# Minibinder substitutions against a DUF2750 domain-containing protein

## The covered surface

The binder covers a β-strand edge, its surrounding loops and an adjacent helical patch on a DUF2750 domain-containing protein from Chromatiaceae. This surface offers backbone hydrogen-bonding groups and aromatic side chains bordered by charged residues. All structures and binding effects described here are computed, and none is measured.

Target sequence: MSYPLDDAERARVLALSADDQYQDFLDRAAADGQVWTLKGPGGFVAYSGDDGEPCFPFWPHPDYARALATEDWSDCRPEPLSLDLFVQRWLPGMRRDGRKVAVFPTPAGMGLVVEPGELLEDLATLRDGG

Starting binder sequence: SSEIKRYIVIPKFLIDNKAEIAEKLLKAHEEGSPEAEKYLEMLKEDVEILGFTPEERKEEIKLLLQNNPESWKKLIKIFKEMSKEVKN

This is the structural model for those sequences.
Amino acid sequence: MSYPLDDAERARVLALSADDQYQDFLDRAAADGQVWTLKGPGGFVAYSGDDGEPCFPFWPHPDYARALATEDWSDCRPEPLSLDLFVQRWLPGMRRDGRKVAVFPTPAGMGLVVEPGELLEDLATLRDGG
Amino acid sequence: SSEIKRYIVIPKFLIDNKAEIAEKLLKAHEEGSPEAEKYLEMLKEDVEILGFTPEERKEEIKLLLQNNPESWKKLIKIFKEMSKEVKN
Repeated sequence: MSYPLDDAERARVLALSADDQYQDFLDRAAADGQVWTLKGPGGFVAYSGDDGEPCFPFWPHPDYARALATEDWSDCRPEPLSLDLFVQRWLPGMRRDGRKVAVFPTPAGMGLVVEPGELLEDLATLRDGG
Repeated sequence: SSEIKRYIVIPKFLIDNKAEIAEKLLKAHEEGSPEAEKYLEMLKEDVEILGFTPEERKEEIKLLLQNNPESWKKLIKIFKEMSKEVKN
């Protein structure tokens, strides 16, 4: 289950800078206890990345993810990952595999592309109440 | 690369651990251990086990273990082979 997201709030968040969308992602993931990706029959969605290395996108709410389920991702659906699974398995696994994270892609672009370790640290800070 | 493309992939870290989790599930099942549910939960995210929902995937695995555990051992081998194929 996800936090409420009406059309006005969706439009406001989509108009934010990538840095502010990154912060919204962190705040919502910590409060909601989950993140969202897109999953299809053949696996999970990815971008090729700026330097050719794959990176994996994540969103704070399924409606943002669903809006990008077009073209090559048209058969994909929003898939929740509990925050514990994300922090304990996905981010460490992506770090080991040399993959980056595209945080909160929108129709305007891929958002901030960060190392999994940076995202781990930022999430840990918020969860501890820093 | 200067061109960003969208695609679908099975993350390598999910494939690299799949055989280990599948082996732990088999052992827990043979021992009657309640830990079998933990390993089933870990495998429900696996796109190579067909099913339309995580619960359907869990049920397919349970039936396979119950009715044909030797086929589960063969699937562990297949999971290892898939890890080689995604390294392209």

In the 88-residue starting minibinder, K5, Y7 and V9 form backbone hydrogen bonds with target S48, A46 and F44, respectively. Just beyond this paired strand, binder P11, F13 and L14 gather around target W90. Each design below is made from, and compared with, the best design so far. Residues belong to the binder unless identified as the target's.

## The paired strand and its flanks

P11→A with K44→R is expected to weaken binding. P11 rests against target F44, F56 and W90, whereas K44 in helix 2 has no lasting contact. The variant cannot be placed reliably on the target. Alanine may cover the aromatic patch less fully and leave the loop more flexible, although its effect cannot be separated from that of K44→R.

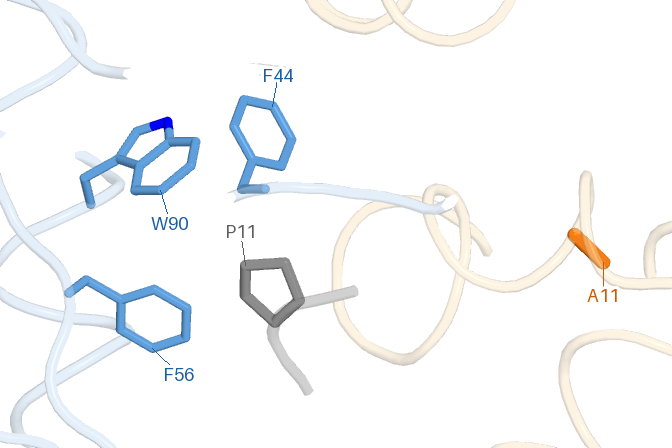
P11→A overlaid on the earlier pose, with the old side chain gray, the new one orange and target F44, F56 and W90 blue. Dashes in these pictures mark polar contacts in a single prediction; only those that persist from model to model count as bonds in the text.

In the V9→T variant, the binder's predicted hold on the target is stronger. Threonine has nearly the shape of valine, with a hydroxyl replacing a methyl group, and keeps both the backbone bond to target F44 and the packing against target F56. Elsewhere, R6 gains a hydrogen bond to target T70, and F13 loses its packing with target R89. The unchanged contacts at position 9 do not explain the gain. V9→T is carried forward.

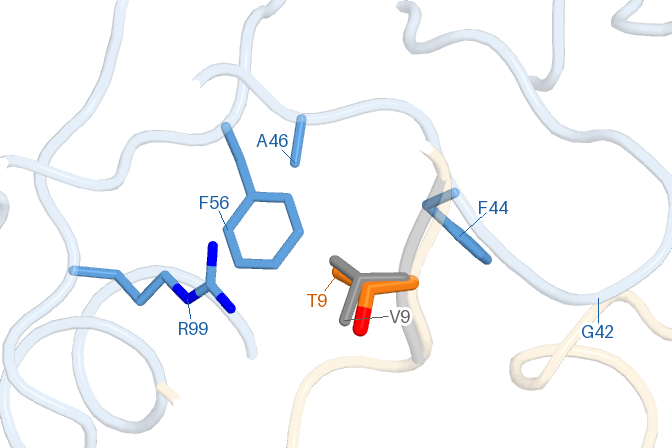
V9→T with target G42, F44, A46, F56 and R99.

With K5→T and D46→P, the modelled grip on the target is looser than before. T5 retains the backbone bond to target S48, but the salt bridge from D46 to target R89 gives way to a marginal contact. The lost charge pairing, or proline's disturbance of helix 2, is a plausible cause, though neither substitution is tested alone.

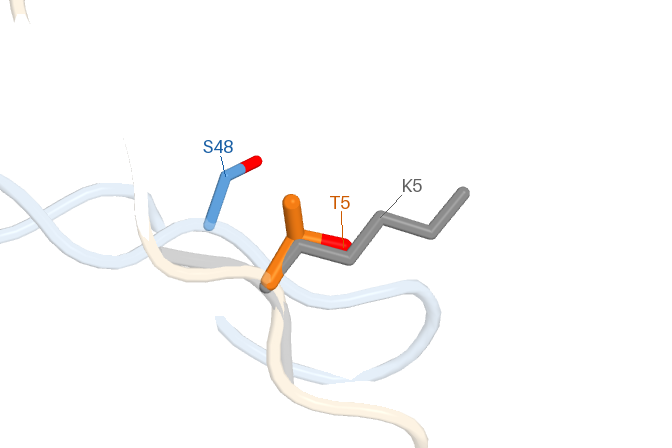
K5→T beside target S48.

In the variant carrying K5→I and I21→E, the computed interaction is greatly weakened. Beforehand, K5 bonds to target S48 through its backbone, and I21 in helix 1 only grazes target R89. Glutamate could in principle pair with that arginine, but no dependable bound arrangement emerges, and the cause of the loss remains open.

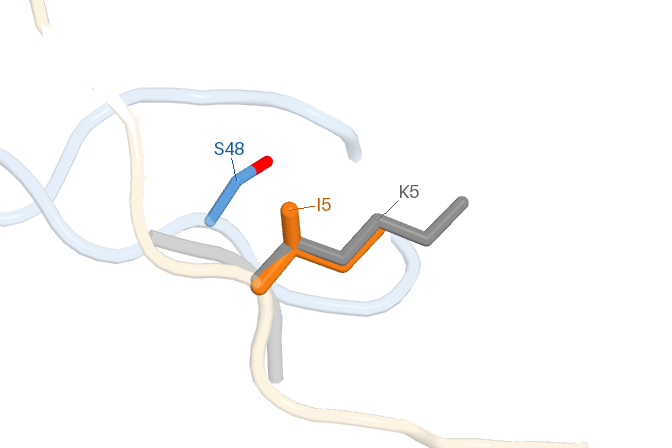
K5→I beside target S48.

## Helix 2

L50→Y is expected to weaken binding sharply. L50 makes only glancing contact with target K39 and F44, and the tyrosine variant has no well-defined position on the target. A larger, stiffer side chain with a polar tip may not fit here, either against the target or within the binder. Light contact does not necessarily mean spare room.

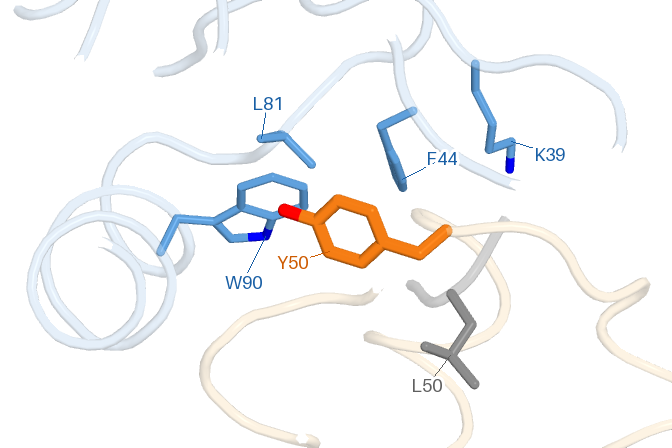
L50→Y overlaid on the earlier pose, with target K39, F44, L81 and W90.

In the I49→P variant, the predicted hold is much weaker. I49 makes a hydrophobic contact with target L85, and the placement of the variant is uncertain. Proline lacks the amide hydrogen used in helical hydrogen bonding, so it may distort helix 2 as well as remove a suitable partner for the target leucine.

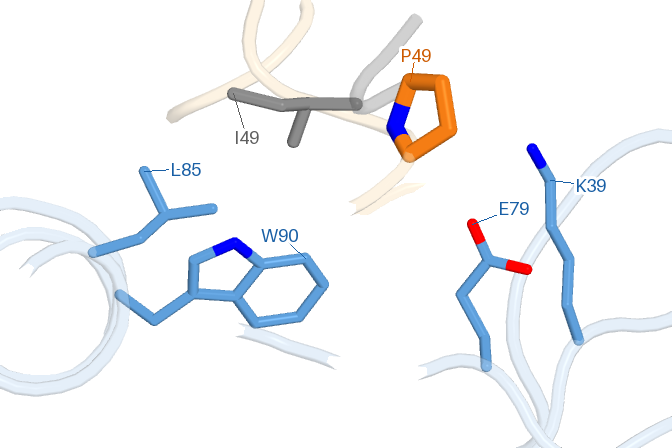
I49→P with target K39, E79, L85 and W90.

## The strand region and the chain ends

With K5→I and T9→I, the modelled grip is far looser than before. K5 and T9 pair with the backbone of target S48 and F44, and T9 also lies against target F56. The variant yields no trustworthy complex. Isoleucine may be too large where valine and threonine fit, but K5→I also appears in an earlier large loss, so either substitution could be responsible.

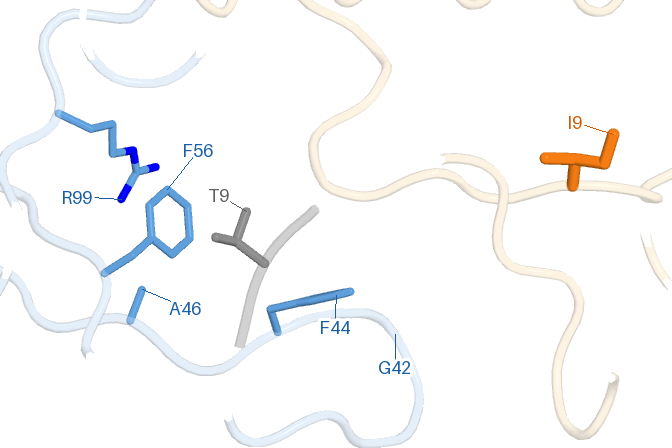
T9→I overlaid on the earlier pose, with target G42, F44, A46, F56 and R99.

In the variant combining K12→I and E56→F, the predicted interaction is weakened. K12, at the start of helix 1, has a backbone hydrogen bond to target D97, while I12 only brushes target D97 and R99. In helix 3, F56 loses the faint contact of E56 with target P41.

The strand contacts also shift. R6 and I8 gain packing with target V45, and I8 with target W73, but R6 loses its bond to target T70 and Y7 its packing with target Y47 and S48. The added nonpolar contacts apparently do not offset these losses.

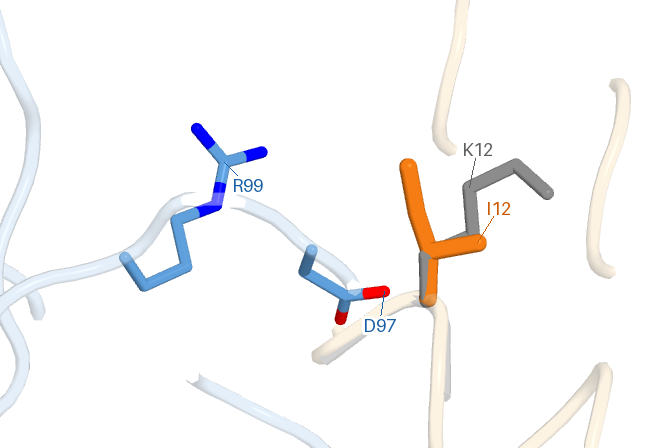
K12→I with target D97 and R99.

E3→D with K87→R is expected to weaken binding. E3 forms backbone hydrogen bonds with target D50, whereas the shorter D3 only skims target S48, G49 and D50. Neither residue at position 87 engages the target consistently, and F13 trades packing with target M94 for target R89. Both substitutions conserve charge, so looser anchoring of the N-terminal loop is one possible explanation.

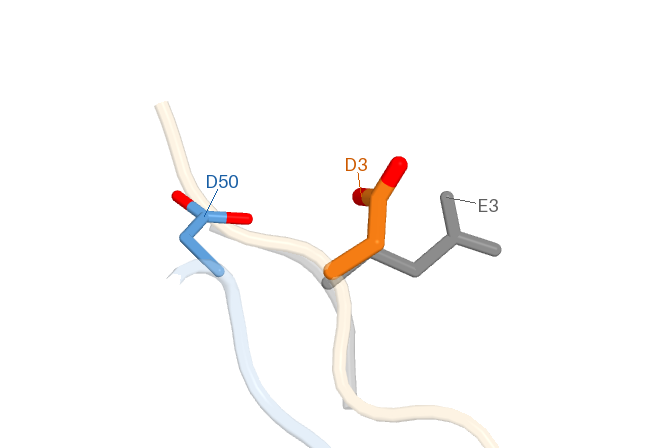
E3→D beside target D50.

With K12→H and N88→E, the binder's computed hold is much weaker. Before the change, the K12 backbone bonds to target D97, and N88 lightly touches target P54, D97 and R99. Glutamate near target D97 could be repelled, and histidine could unsettle the start of helix 1, but the variant's position is too uncertain to support either account.

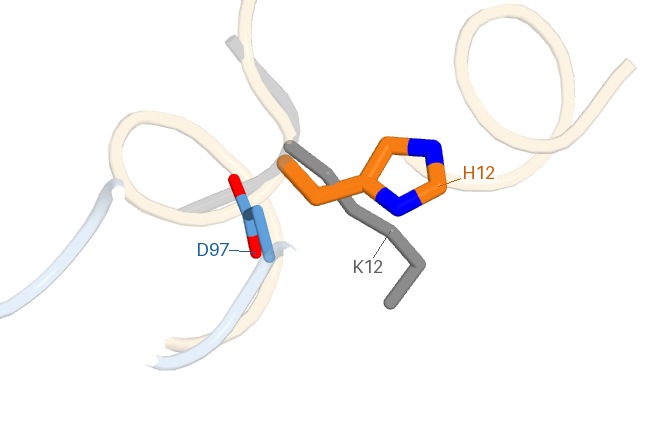
K12→H beside target D97.

With E3→H and P11→Y, the predicted grip is far looser than before. The substitutions replace E3, which bonds to target D50, and P11, which sits against target F56 and W90, and no reliable binding mode remains. Both alanine and tyrosine at position 11 accompany losses, suggesting a preference for proline's compact, rigid ring, although each comes with a second substitution.

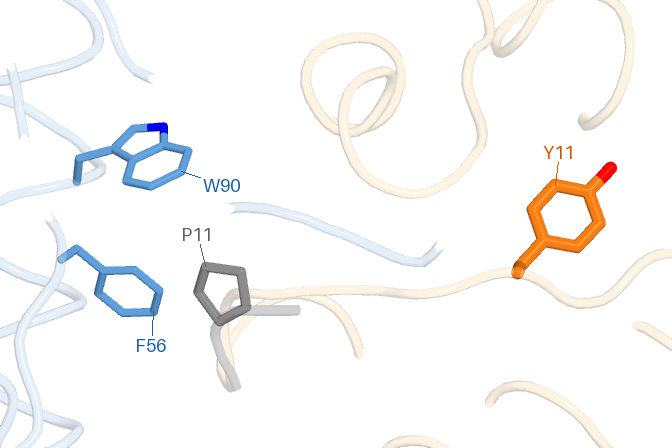
P11→Y overlaid on the earlier pose, with target F56 and W90.

In the variant with I4→G and T53→V, the modelled interaction is strengthened. I4 lies against target Y47 and M110, whereas G4 barely reaches these residues and target S48. V53 loses the slight contact of T53 with target P41, and K87 gains a backbone hydrogen bond to target R99. Reduced contact at the substituted sites does not explain the improvement, though glycine may let the loop settle with less strain. Both substitutions join V9→T in the best design so far.

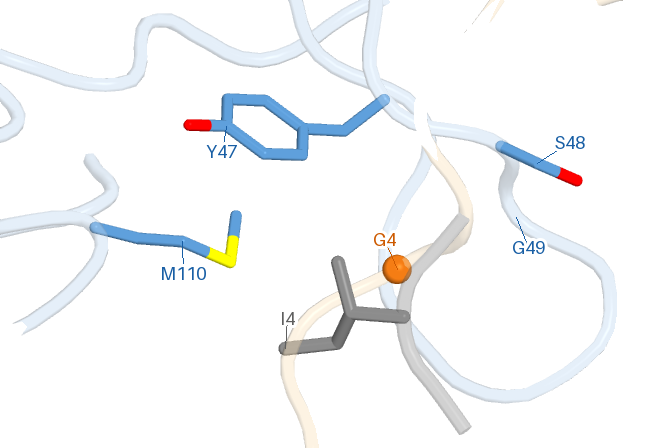
I4→G with target Y47, S48, G49 and M110.

## Helix 1 and the strand side chains

N17→S with K18→Q is expected to improve binding greatly. N17 only grazes target R89, while S17 forms a hydrogen bond with it. Q18 lightly touches the same arginine, where K18 has no persistent contact. Packing is also gained between I10 and target F44, L14 and target R89, and F52 and target L85, although P11 loses its packing with target F44.

The serine hydroxyl can accept a hydrogen bond from arginine, and removing lysine's positive charge may ease the approach of helix 1. The individual contributions are unresolved, and both substitutions are carried forward.

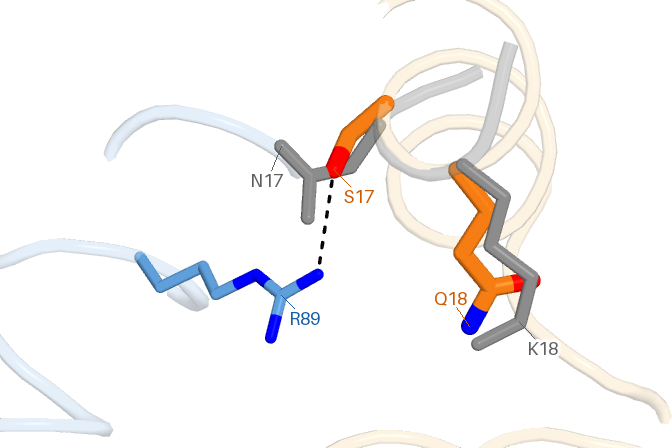
N17→S and K18→Q beside target R89.

With R6→E and Y7→F, the predicted hold is much weaker. E6 still lies against target Y47 and W73, but it loses arginine's hydrogen bonds to target T70 and the target L68 backbone, and brings a negative charge close to target E71. F7 keeps tyrosine's backbone bonds and packing and adds contact with target P54, but lacks the hydroxyl and no longer bonds to target R99.

E3 also loses its packing with target Y47 and M110, and K12 its bond to target D97, while P11 regains target F44. Lost polar contacts and charge repulsion probably outweigh the retained packing.

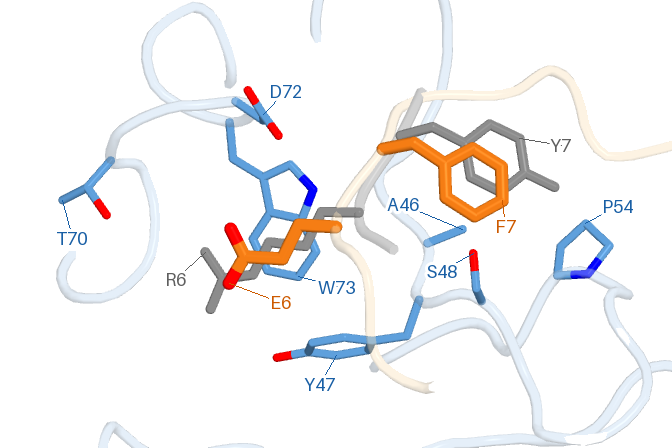
R6→E and Y7→F with target A46, Y47, S48, P54, T70, D72 and W73.

With R6→A and F13→L, the computed grip is far looser than that of the best design so far. A6 keeps contact with target Y47 and W73 but cannot make arginine's hydrogen bonds. L13 still meets target W90, G93 and M94 and keeps its backbone bond to target D97, but no longer packs against that residue. E3 loses its packing and Y7 its backbone bond to target W73, while I8 gains contact there. The missing arginine bonds may matter even without an added negative charge, although F13→L may share responsibility.

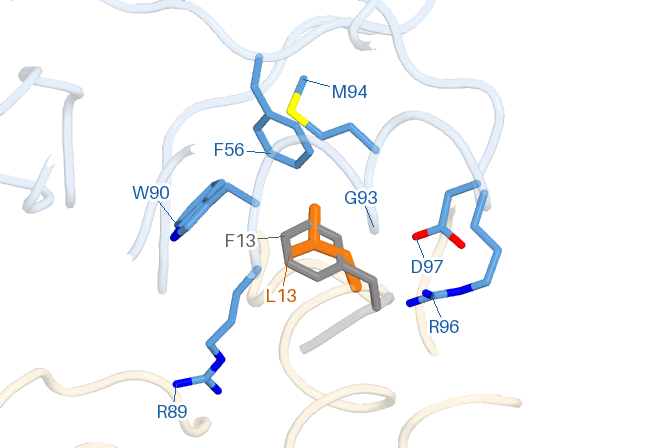
F13→L with target F56, R89, W90, G93, M94, R96 and D97.

In the F13→V variant, the predicted interaction is greatly weakened. Phenylalanine spans target W90, G93, M94 and D97, while valine retains only target G93. The backbone bonds from positions 12 and 13 to target D97 disappear, as does the packing of I10 with target G43 and F44, though P11 regains target F44. This single substitution isolates position 13. Short, β-branched valine appears unable to reach across the target helix as the ring does.

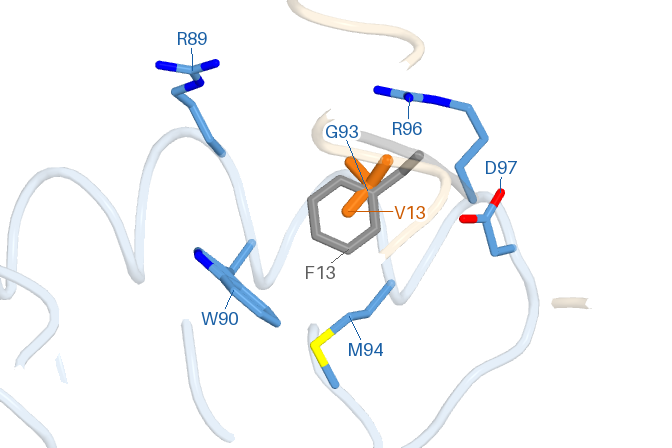
F13→V with target R89, W90, G93, M94, R96 and D97.

K5→S with F13→L is expected to weaken binding. S5 keeps the backbone bond to target S48 and adds hydrogen bonds to target D51. L13 contacts target F56, W90, G93 and M94 and keeps its backbone bond to target D97, but again loses packing there. Also lost are the contacts of I10 with target F44, K12 with target D97 and L14 with target R89. Leucine may seat helix 1 less well than phenylalanine, though the effect of serine alone is unknown. Neither substitution is kept.

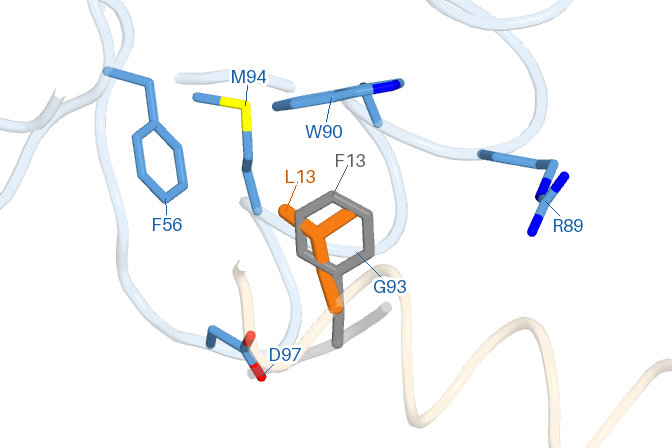
F13→L with target F56, R89, W90, G93, M94 and D97.

## The whole interface

The best design overall carries I4→G, V9→T, N17→S, K18→Q and T53→V. It is predicted to bind far better than the starting design, and its interface is modelled with confidence.

Final binder sequence: SSEGKRYITIPKFLIDSQAEIAEKLLKAHEEGSPEAEKYLEMLKEDVEILGFVPEERKEEIKLLLQNNPESWKKLIKIFKEMSKEVKN

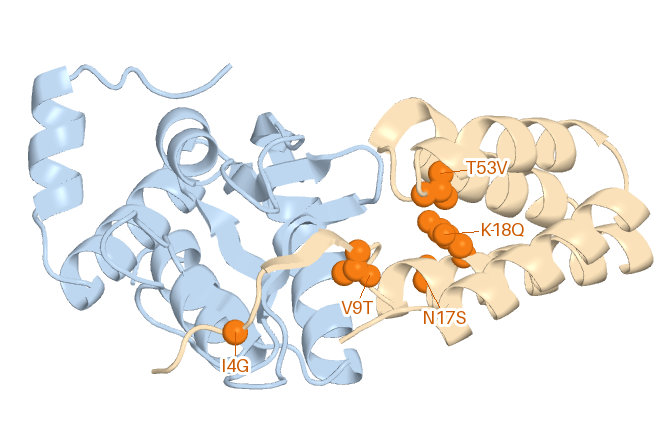
The final complex, with the target pale blue, the binder pale orange and side chains that differ from the start shown as orange spheres.

## What the target wants from a binder

The predictions favor a strand whose positions 5, 7 and 9 pair with the backbone of target S48, A46 and F44. Along it, they favor side chains that both pack and form hydrogen bonds: arginine at 6 for target Y47, W73, L68 and T70, and tyrosine at 7, which reaches target R99. Small, polar threonine is preferred to valine at 9.

Around target W90, the favored arrangement has compact proline at 11, a broad aromatic ring at 13, and hydrophobic L14 and F52. Target R89 is met by acidic D46 and by a small hydrogen-bonding residue at 17 with a neutral neighbor at 18. Glycine at 4 and valine at 53 are supported only as a pair.

Single substitutions argue most directly against valine at 13, proline at 49 and tyrosine at 50. Paired substitutions also caution against isoleucine at 5 and against replacing R6, P11, K12 or D46. Added contacts do not by themselves improve predicted binding, particularly when established hydrogen bonds are lost alongside them.